Editing a nanobody against Halomonas Cas2

The target was Cas2 from Halomonas, a CRISPR-associated endonuclease. Its site was a mostly helical surface where acidic side chains lay beside a histidine, a tryptophan and a valine. The binder was a nanobody, numbered here sequentially along its chain.

Target sequence: MAVTGVNWLVCYDIRDSRRLRRVHRCCRHWGMPLQRSVFACALKAEDLGVMIEELRSLMDEGEDDVRLYPIEDLANAIIQGTTRLPLMVESLIRMQQQGIVDDDREPEG

Starting nanobody: QVQLQESGGGLVQAGGSLRLSCAASGRLSDIITVGWFRQAPGKEREFVAAVILYRDFTYNADSVKGRFTISRDNAKNTVSLQMNSLKPEDTAVYYCAAGLKPSARSEIFNYWGQGTQVTVSS

The predicted pose of the binder on its target:
Amino acid sequence: MAVTGVNWLVCYDIRDSRRLRRVHRCCRHWGMPLQRSVFACALKAEDLGVMIEELRSLMDEGEDDVRLYPIEDLANAIIQGTTRLPLMVESLIRMQQQGIVDDDREPEG
Amino acid sequence: QVQLQESGGGLVQAGGSLRLSCAASGRLSDIITVGWFRQAPGKEREFVAAVILYRDFTYNADSVKGRFTISRDNAKNTVSLQMNSLKPEDTAVYYCAAGLKPSARSEIFNYWGQGTQVTVSS
């Protein structure tokens, strides 16, 4: 009945481009992109365990870095700066409401 | 919408095996996870096993690891649960479920079959 709000930040640094795409795709199914290589997830314990196992299967533990940080929520986040999108028009688009576009370039299905 | 149809349930002696199948039809393009839940009389529905379809990642509840194997046949849009070394405590109605995001929690799954009875006699 109760829905838990965002309580995890998932951050990664993946050294291989193929593995990076797979990790990014995994994170897109589990959470919301906050910024490059950082996702916010709302996860109960059962699902956290599944996500950790999936991420481990996608990464190379010798080269890659995946970190999951517990957080209380995002309500008090302070966001500063301009968008860092690849296009010059990016500054027109962002910041205000939903629909912030980031470096998510994977093709849709 | 999505329809799920289970088959393969029945009565089996402890130590035996059964194979359940789940056939999916309808609009399948948005389905991310297909899995199995079970419910014994008087108990809450519990997660058994699932497969995340975009890379065939499978995961199982601890109580069935090593005994149950989930697999899928892309050509037939079916997901199967091979159940080996069955125990009386595996007796339950088994439900196929499909969801739009990965999970092991029943409330996250959007589509459900009608269930198939598995009874393991001692």
């Amino acid at each position: 009945m109760a829905v838990t709000g965002v309580n995890w930040l998932v951050c990664y640094d993946i050294r291989d481009s193929r593995r990076l795409r797979r990790v990014h795709r995994c994170c897109r199914h589990w959470g919301m992109p906050l910024q490059r290589s950082v996702f916010a997830c709302a996860l109960k314990a059962e699902d956290l365990g599944v996500m950790i196992e999936e991420l481990r299967s996608l990464m190379d533990e010798g080269e890659d870095d995946v970190r999951l940080y517990p957080i209380e929520d995002l309500a008090n986040a302070i966001i500063q700066g301009t968008t860092r999108l690849p296009l010059m028009v990016e500054s027109l688009i962002r910041m205000q409401q939903q629909g912030i576009v980031d470096d998510d370039r994977e093709p849709e299905g | 919408q999505v329809q799920l149809q289970e088959s393969g349930g029945g009565l089996v002696q402890a130590g035996g095996s059964l194979r359940l199948s789940c056939a999916a039809s309808g609009r399948l393009s948005d389905i991310i996870t297909v899995g199995w839940f079970r419910q014994a009389p008087g108990k809450e529905r519990e997660f058994v096993a699932a497969v995340i379809l975009y890379r065939d990642f499978t995961y199982n509840a601890d109580s069935v690891k090593g005994r149950f194997t989930i697999s899928r046949d892309n050509a037939k849009n079916t997901v199967s649960l091979q159940m080996n070394s069955l125990k009386p405590e595996d007796t339950a109605v088994y439900y196929c479920a499909a969801g739009l995001k990965p999970s092991a929690r029943s409330e996250i799954f959007n589509y459900w079959g009608q269930g198939t009875q598995v009874t393991v006699s001692s």

All structures and binding effects described here were computed, not measured. In the starting model, the binder's CDR1 touched target His29, its CDR2 lay across target Val50, Glu53 and Glu54, and its CDR3 reached from target Trp30 to Asp47. Each step edited the running best, initially this design.

In step 1, I52R+A104I was scored against the running best, and its predicted binding was judged better. In CDR2, Ile52 had only grazed target Glu54, whereas Arg52 formed a salt bridge with it. In CDR3, Ile104 kept alanine's backbone hydrogen bond to target Asp47 and added packing against Glu46 and Val50. Either gain may have offset the salt bridges lost by binder Lys65 and Arg105. Both edits were carried forward.

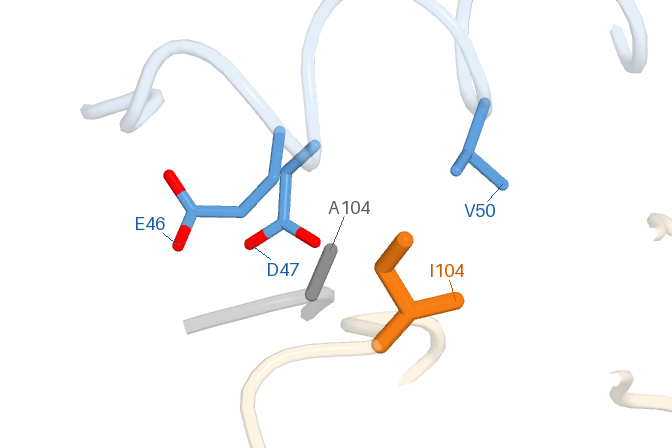
A104I beside target Glu46, Asp47 and Val50, with the old side chain gray, the new one orange and target residues blue. Each close-up shows one of several predicted models, with close polar atoms joined by dashes; the text counts only contacts that most of the models share.

Step 2, I104L+R105Y, was predicted to strongly disfavor complex formation. Binder Ile104 and Arg105 had together covered target Lys44, Glu46, Asp47 and Val50, and the variant could not be placed reliably. Removing a positive charge near two acids may have hurt, as may leucine's different branching.

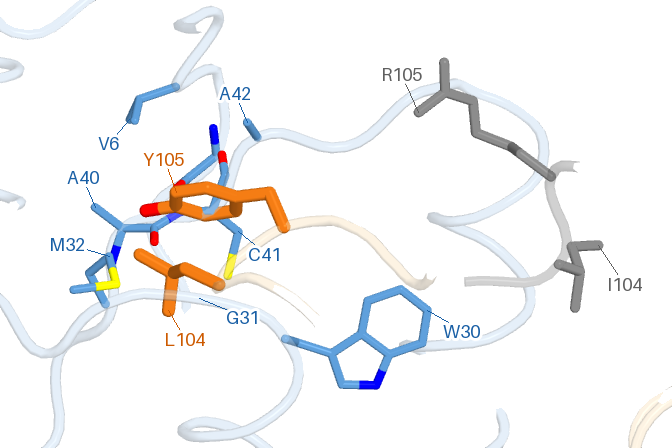
I104L+R105Y laid onto the earlier pose, with target residues including Trp8, Trp30 and Met32.

Step 3, Y54D+Y59D, left the modelled hold on the target looser. Binder Tyr54 had touched target Arg25, His29 and Glu54, but Asp54 found no stable partner. Binder residue 59 left target Val50 and Glu53 for salt bridges with Arg25 and Arg28 in a different pose. Added negative charge probably suited the acidic site poorly.

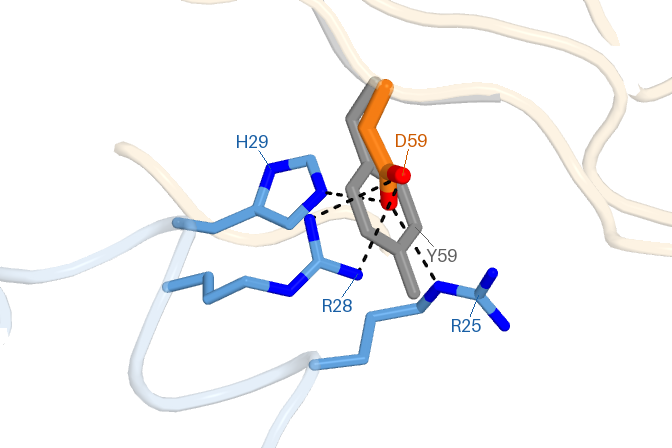
Y59D near target Arg25, Arg28 and His29, with the old binder laid onto the new pose.

In step 4, the computed binding of I32F+I108V was judged about equivalent. In CDR1, Phe32 rested on target His29 as isoleucine had, although binder Tyr54 lost touch with that histidine. Position 108 in CDR3 made no lasting contact either way. The running best remained the design from step 1.

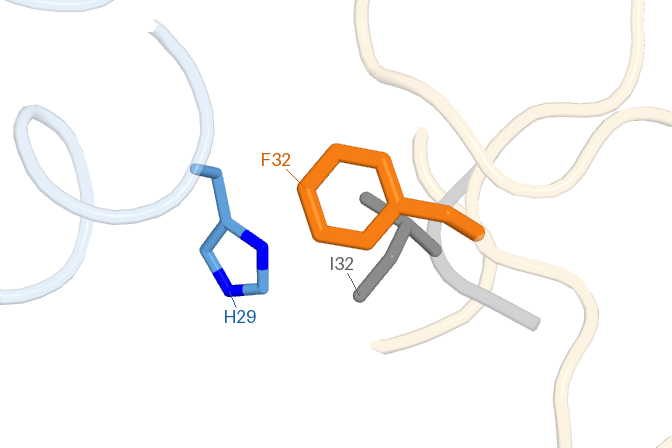
I32F beside target His29.

Step 5, R52S+F57V, likely disfavored complex formation by a wide margin, according to the prediction. It removed binder Arg52's salt bridge to target Glu54 and the CDR2 ring that lay on target Glu53, Glu54 and Ser57. No trustworthy pose emerged, perhaps because the shorter side chains could not reach this helix.

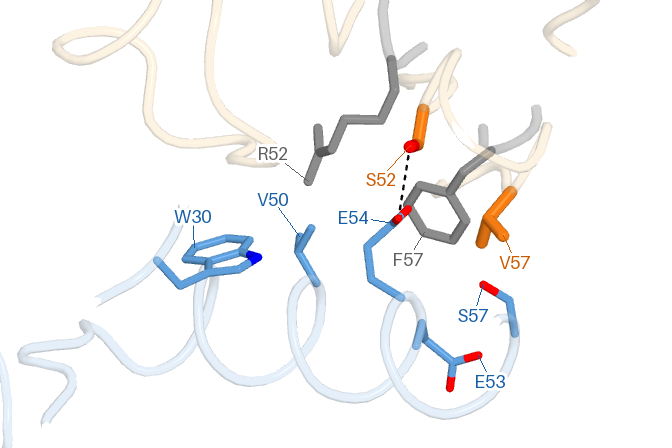
R52S+F57V with target Trp30, Val50, Glu53, Glu54 and Ser57.

Step 6, I32Y+R55S, left the predicted hold tighter. Binder Tyr32 kept the packing on target His29 and added a hydrogen bond to Glu54. In CDR2, Ser55 gave up arginine's contacts with target Glu54, Ser57 and Leu58. Binder Tyr54 lost its hydrogen bonds, while Arg105 regained its salt bridge to target Asp47. Since phenylalanine at 32 had brought no evident gain, the hydroxyl was a plausible contributor, though it was never tested alone. This variant became the running best.

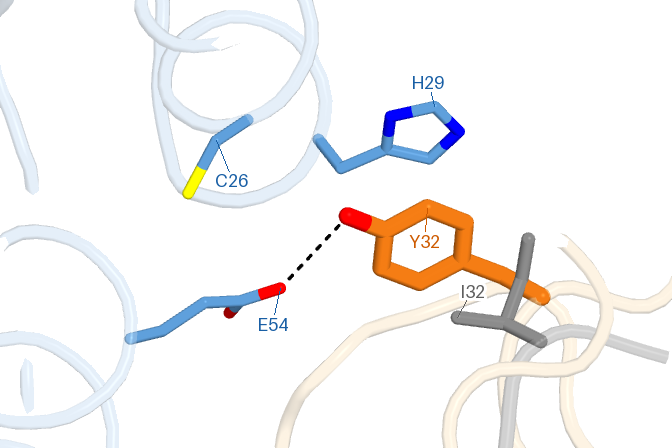
I32Y beside target Cys26, His29 and Glu54.

In step 7, Y32R+Y59H was judged far worse in predicted binding. Binder Arg32 touched and hydrogen-bonded to target His29 but lacked tyrosine's bond to Glu54. Binder His59 stayed on target Val50 and exchanged packing on Glu53 for a hydrogen bond, while Phe57 slipped off Val50. These modest shifts did not fully explain so large a drop.

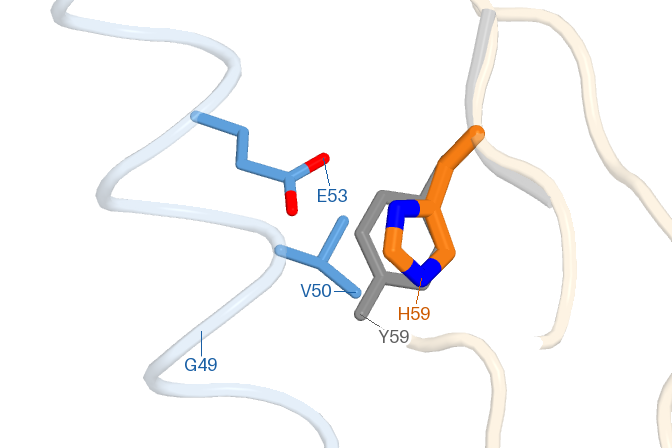
Y59H beside target Gly49, Val50 and Glu53.

Step 8, F57N+Y59L, was expected to weigh heavily against complex formation. Both CDR2 rings had lain over target Val50 and Glu53, and without them the model settled on no reliable arrangement. Broad aromatic faces probably covered the valine and the glutamate's carbon stem better than smaller groups could.

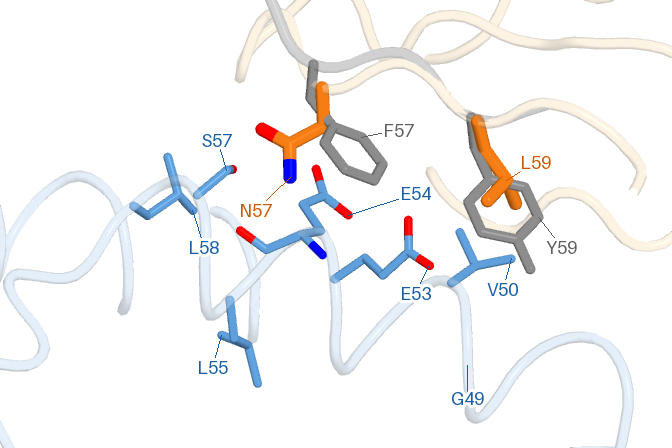
F57N+Y59L laid onto the earlier pose, near target Val50, Glu53 and Glu54.

Step 9, S55H+P102Q, left the computed hold much looser, with no dependable pose. Binder Ser55 had no steady contact to lose, but Pro102 in CDR3 had nestled against target His29 and Trp30. A flexible, polar glutamine may have lost both that fit and proline's restraint on the loop, although the new histidine could also have interfered.

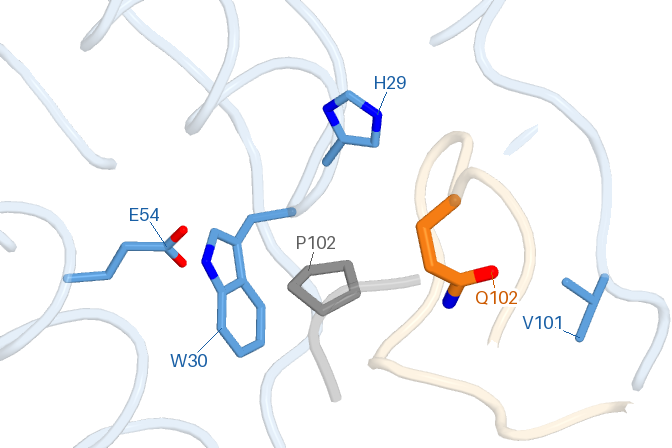
P102Q laid onto the earlier pose, near target His29, Trp30 and Glu54.

In step 10, the predicted binding of Y59T+L100M came out far worse. Binder Thr59 hardly reached target Val50, where tyrosine had covered both it and Glu53. In CDR3, Met100 merely brushed target His29, as leucine had. Binder Phe57 and Ile104 also lost some packing, and new hydrogen bonds from Ser55 apparently did not compensate.

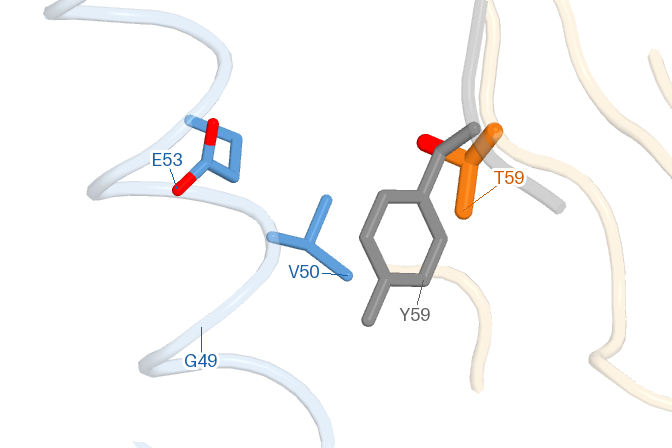
Y59T beside target Gly49, Val50 and Glu53.

Step 11, Y32G+P102I, was predicted to disfavor the complex sharply. Binder Gly32 had no side chain to offer target His29 or Glu54. Binder Ile102 kept target Trp30 but exchanged His29 for Val50, which Phe57 and Ile104 no longer touched. The new residue may have displaced these neighbors.

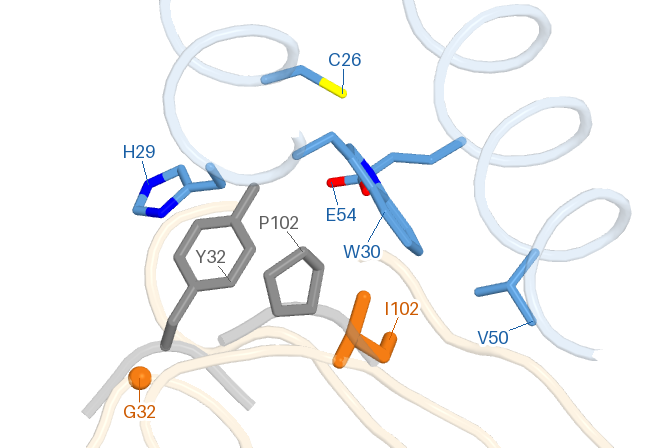
Y32G+P102I with target His29, Trp30, Val50 and Glu54.

Step 12, Y54M+I104F, loosened the modelled hold. Binder Met54 packed against target Arg25, which tyrosine by then only skimmed. Binder Phe104 retained target Val50 but lost the packing on Glu46 and the backbone hydrogen bond to Asp47, suggesting that the ring fitted less well than isoleucine.

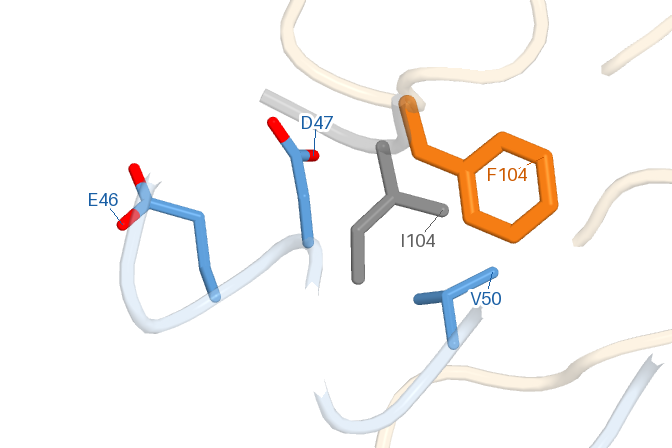
I104F beside target Glu46, Asp47 and Val50.

In step 13, R52K+P102L was judged far worse in computed binding. Binder Lys52 preserved the salt bridge to target Glu54, and Leu102 added a backbone hydrogen bond to target His29 and packing on Val50. However, the pose shifted, binder Tyr32 lost its bond to target Glu54, and binder Ile104 left Val50. The new contacts seemed to come at the expense of established ones.

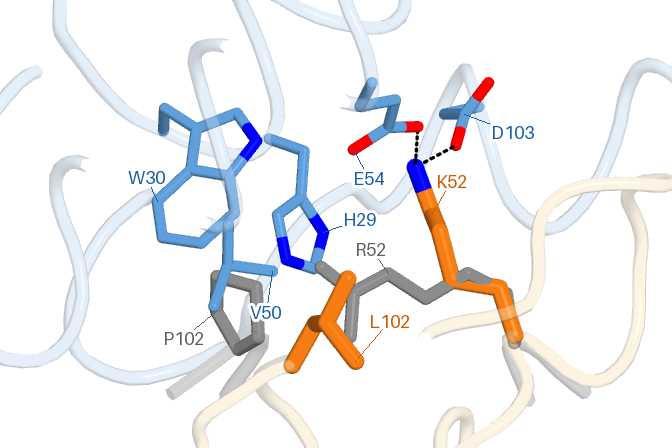
R52K+P102L near target His29, Trp30, Val50 and Glu54, with the old binder laid onto the new pose.

Step 14, Y32K+S55D, was expected to disfavor complex formation greatly, and it gave no credible pose. Binder Lys32 lacked the ring that had rested on target His29. Binder Asp55 replaced an uninvolved serine with a negative charge, which target Glu54 may have repelled.

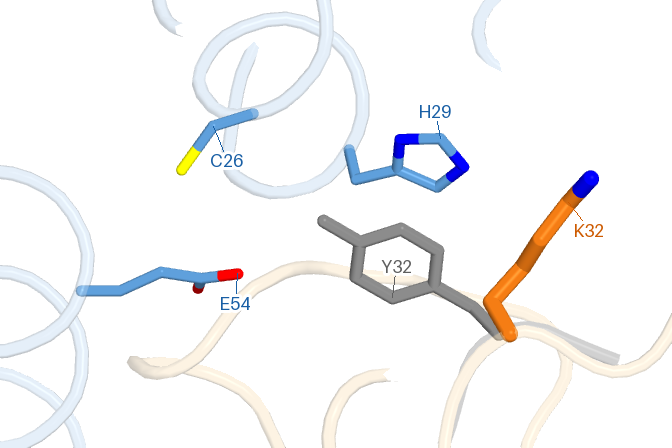
Y32K laid onto the earlier pose, near target Cys26, His29 and Glu54.

Step 15, S103M+R105N, left the predicted hold looser. In CDR3, Met103 exchanged serine's hydrogen bond to target Asp47 for packing on Trp30 and Asp47. Binder Asn105 hydrogen-bonded to target Glu46 and Asp47 but could not supply arginine's salt bridge. A new bridge from binder Glu107 to target Lys44 apparently fell short of covering the losses.

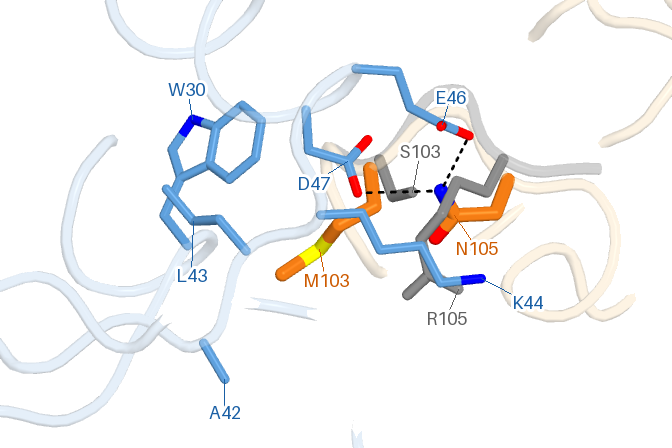
S103M+R105N with target Trp30, Lys44, Glu46 and Asp47.

In step 16, P102F+R105M was rated far worse in predicted binding. The variant lacked both the compact binder proline against target His29 and Trp30 and the positive charge beside target Asp47. It could not be positioned with confidence, so neither edit could be singled out.

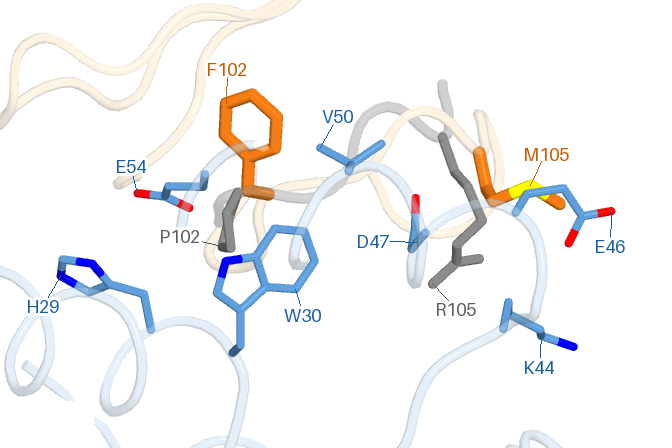
P102F+R105M with target His29, Trp30, Lys44, Glu46 and Asp47.

The best design overall came from step 6 and carried I32Y+I52R+R55S+A104I. It was predicted to bind far better than the starting nanobody, with a confidently modelled interface.

Final nanobody: QVQLQESGGGLVQAGGSLRLSCAASGRLSDIYTVGWFRQAPGKEREFVAAVRLYSDFTYNADSVKGRFTISRDNAKNTVSLQMNSLKPEDTAVYYCAAGLKPSIRSEIFNYWGQGTQVTVSS

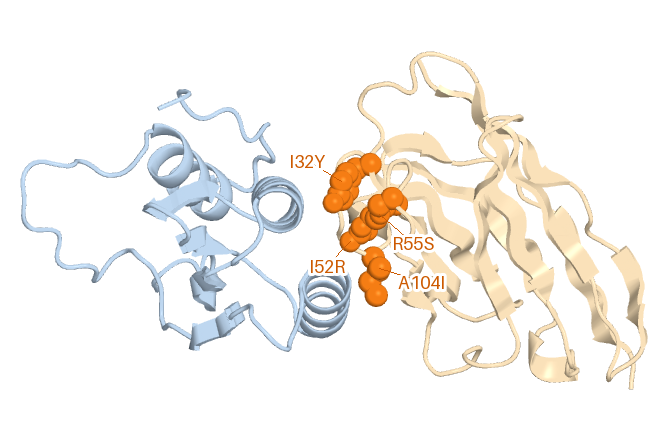
The final complex, with the target pale blue, the binder pale orange and side chains that differ from the start as orange spheres.

Because edits came in pairs, the lessons for single positions remained inferences. The predictions favored a binder that met target Glu54 with arginine at 52 and tyrosine at 32, whose ring also lay on target His29. They favored aromatic side chains at binder positions 57 and 59 over target Val50 and Glu53. In CDR3, they favored proline at 102 against target His29 and Trp30, and isoleucine at 104 against Glu46 and Val50. Target Asp47 was best served by binder Ser103, the backbone of 104 and a positively charged Arg105.

The changes to avoid, by the same predictions, were adding acids to CDR2, shrinking its rings at 57 and 59, putting glycine or a basic residue at 32, replacing Pro102 and removing the charge at 105. Extra contacts offered little when the established ones gave way.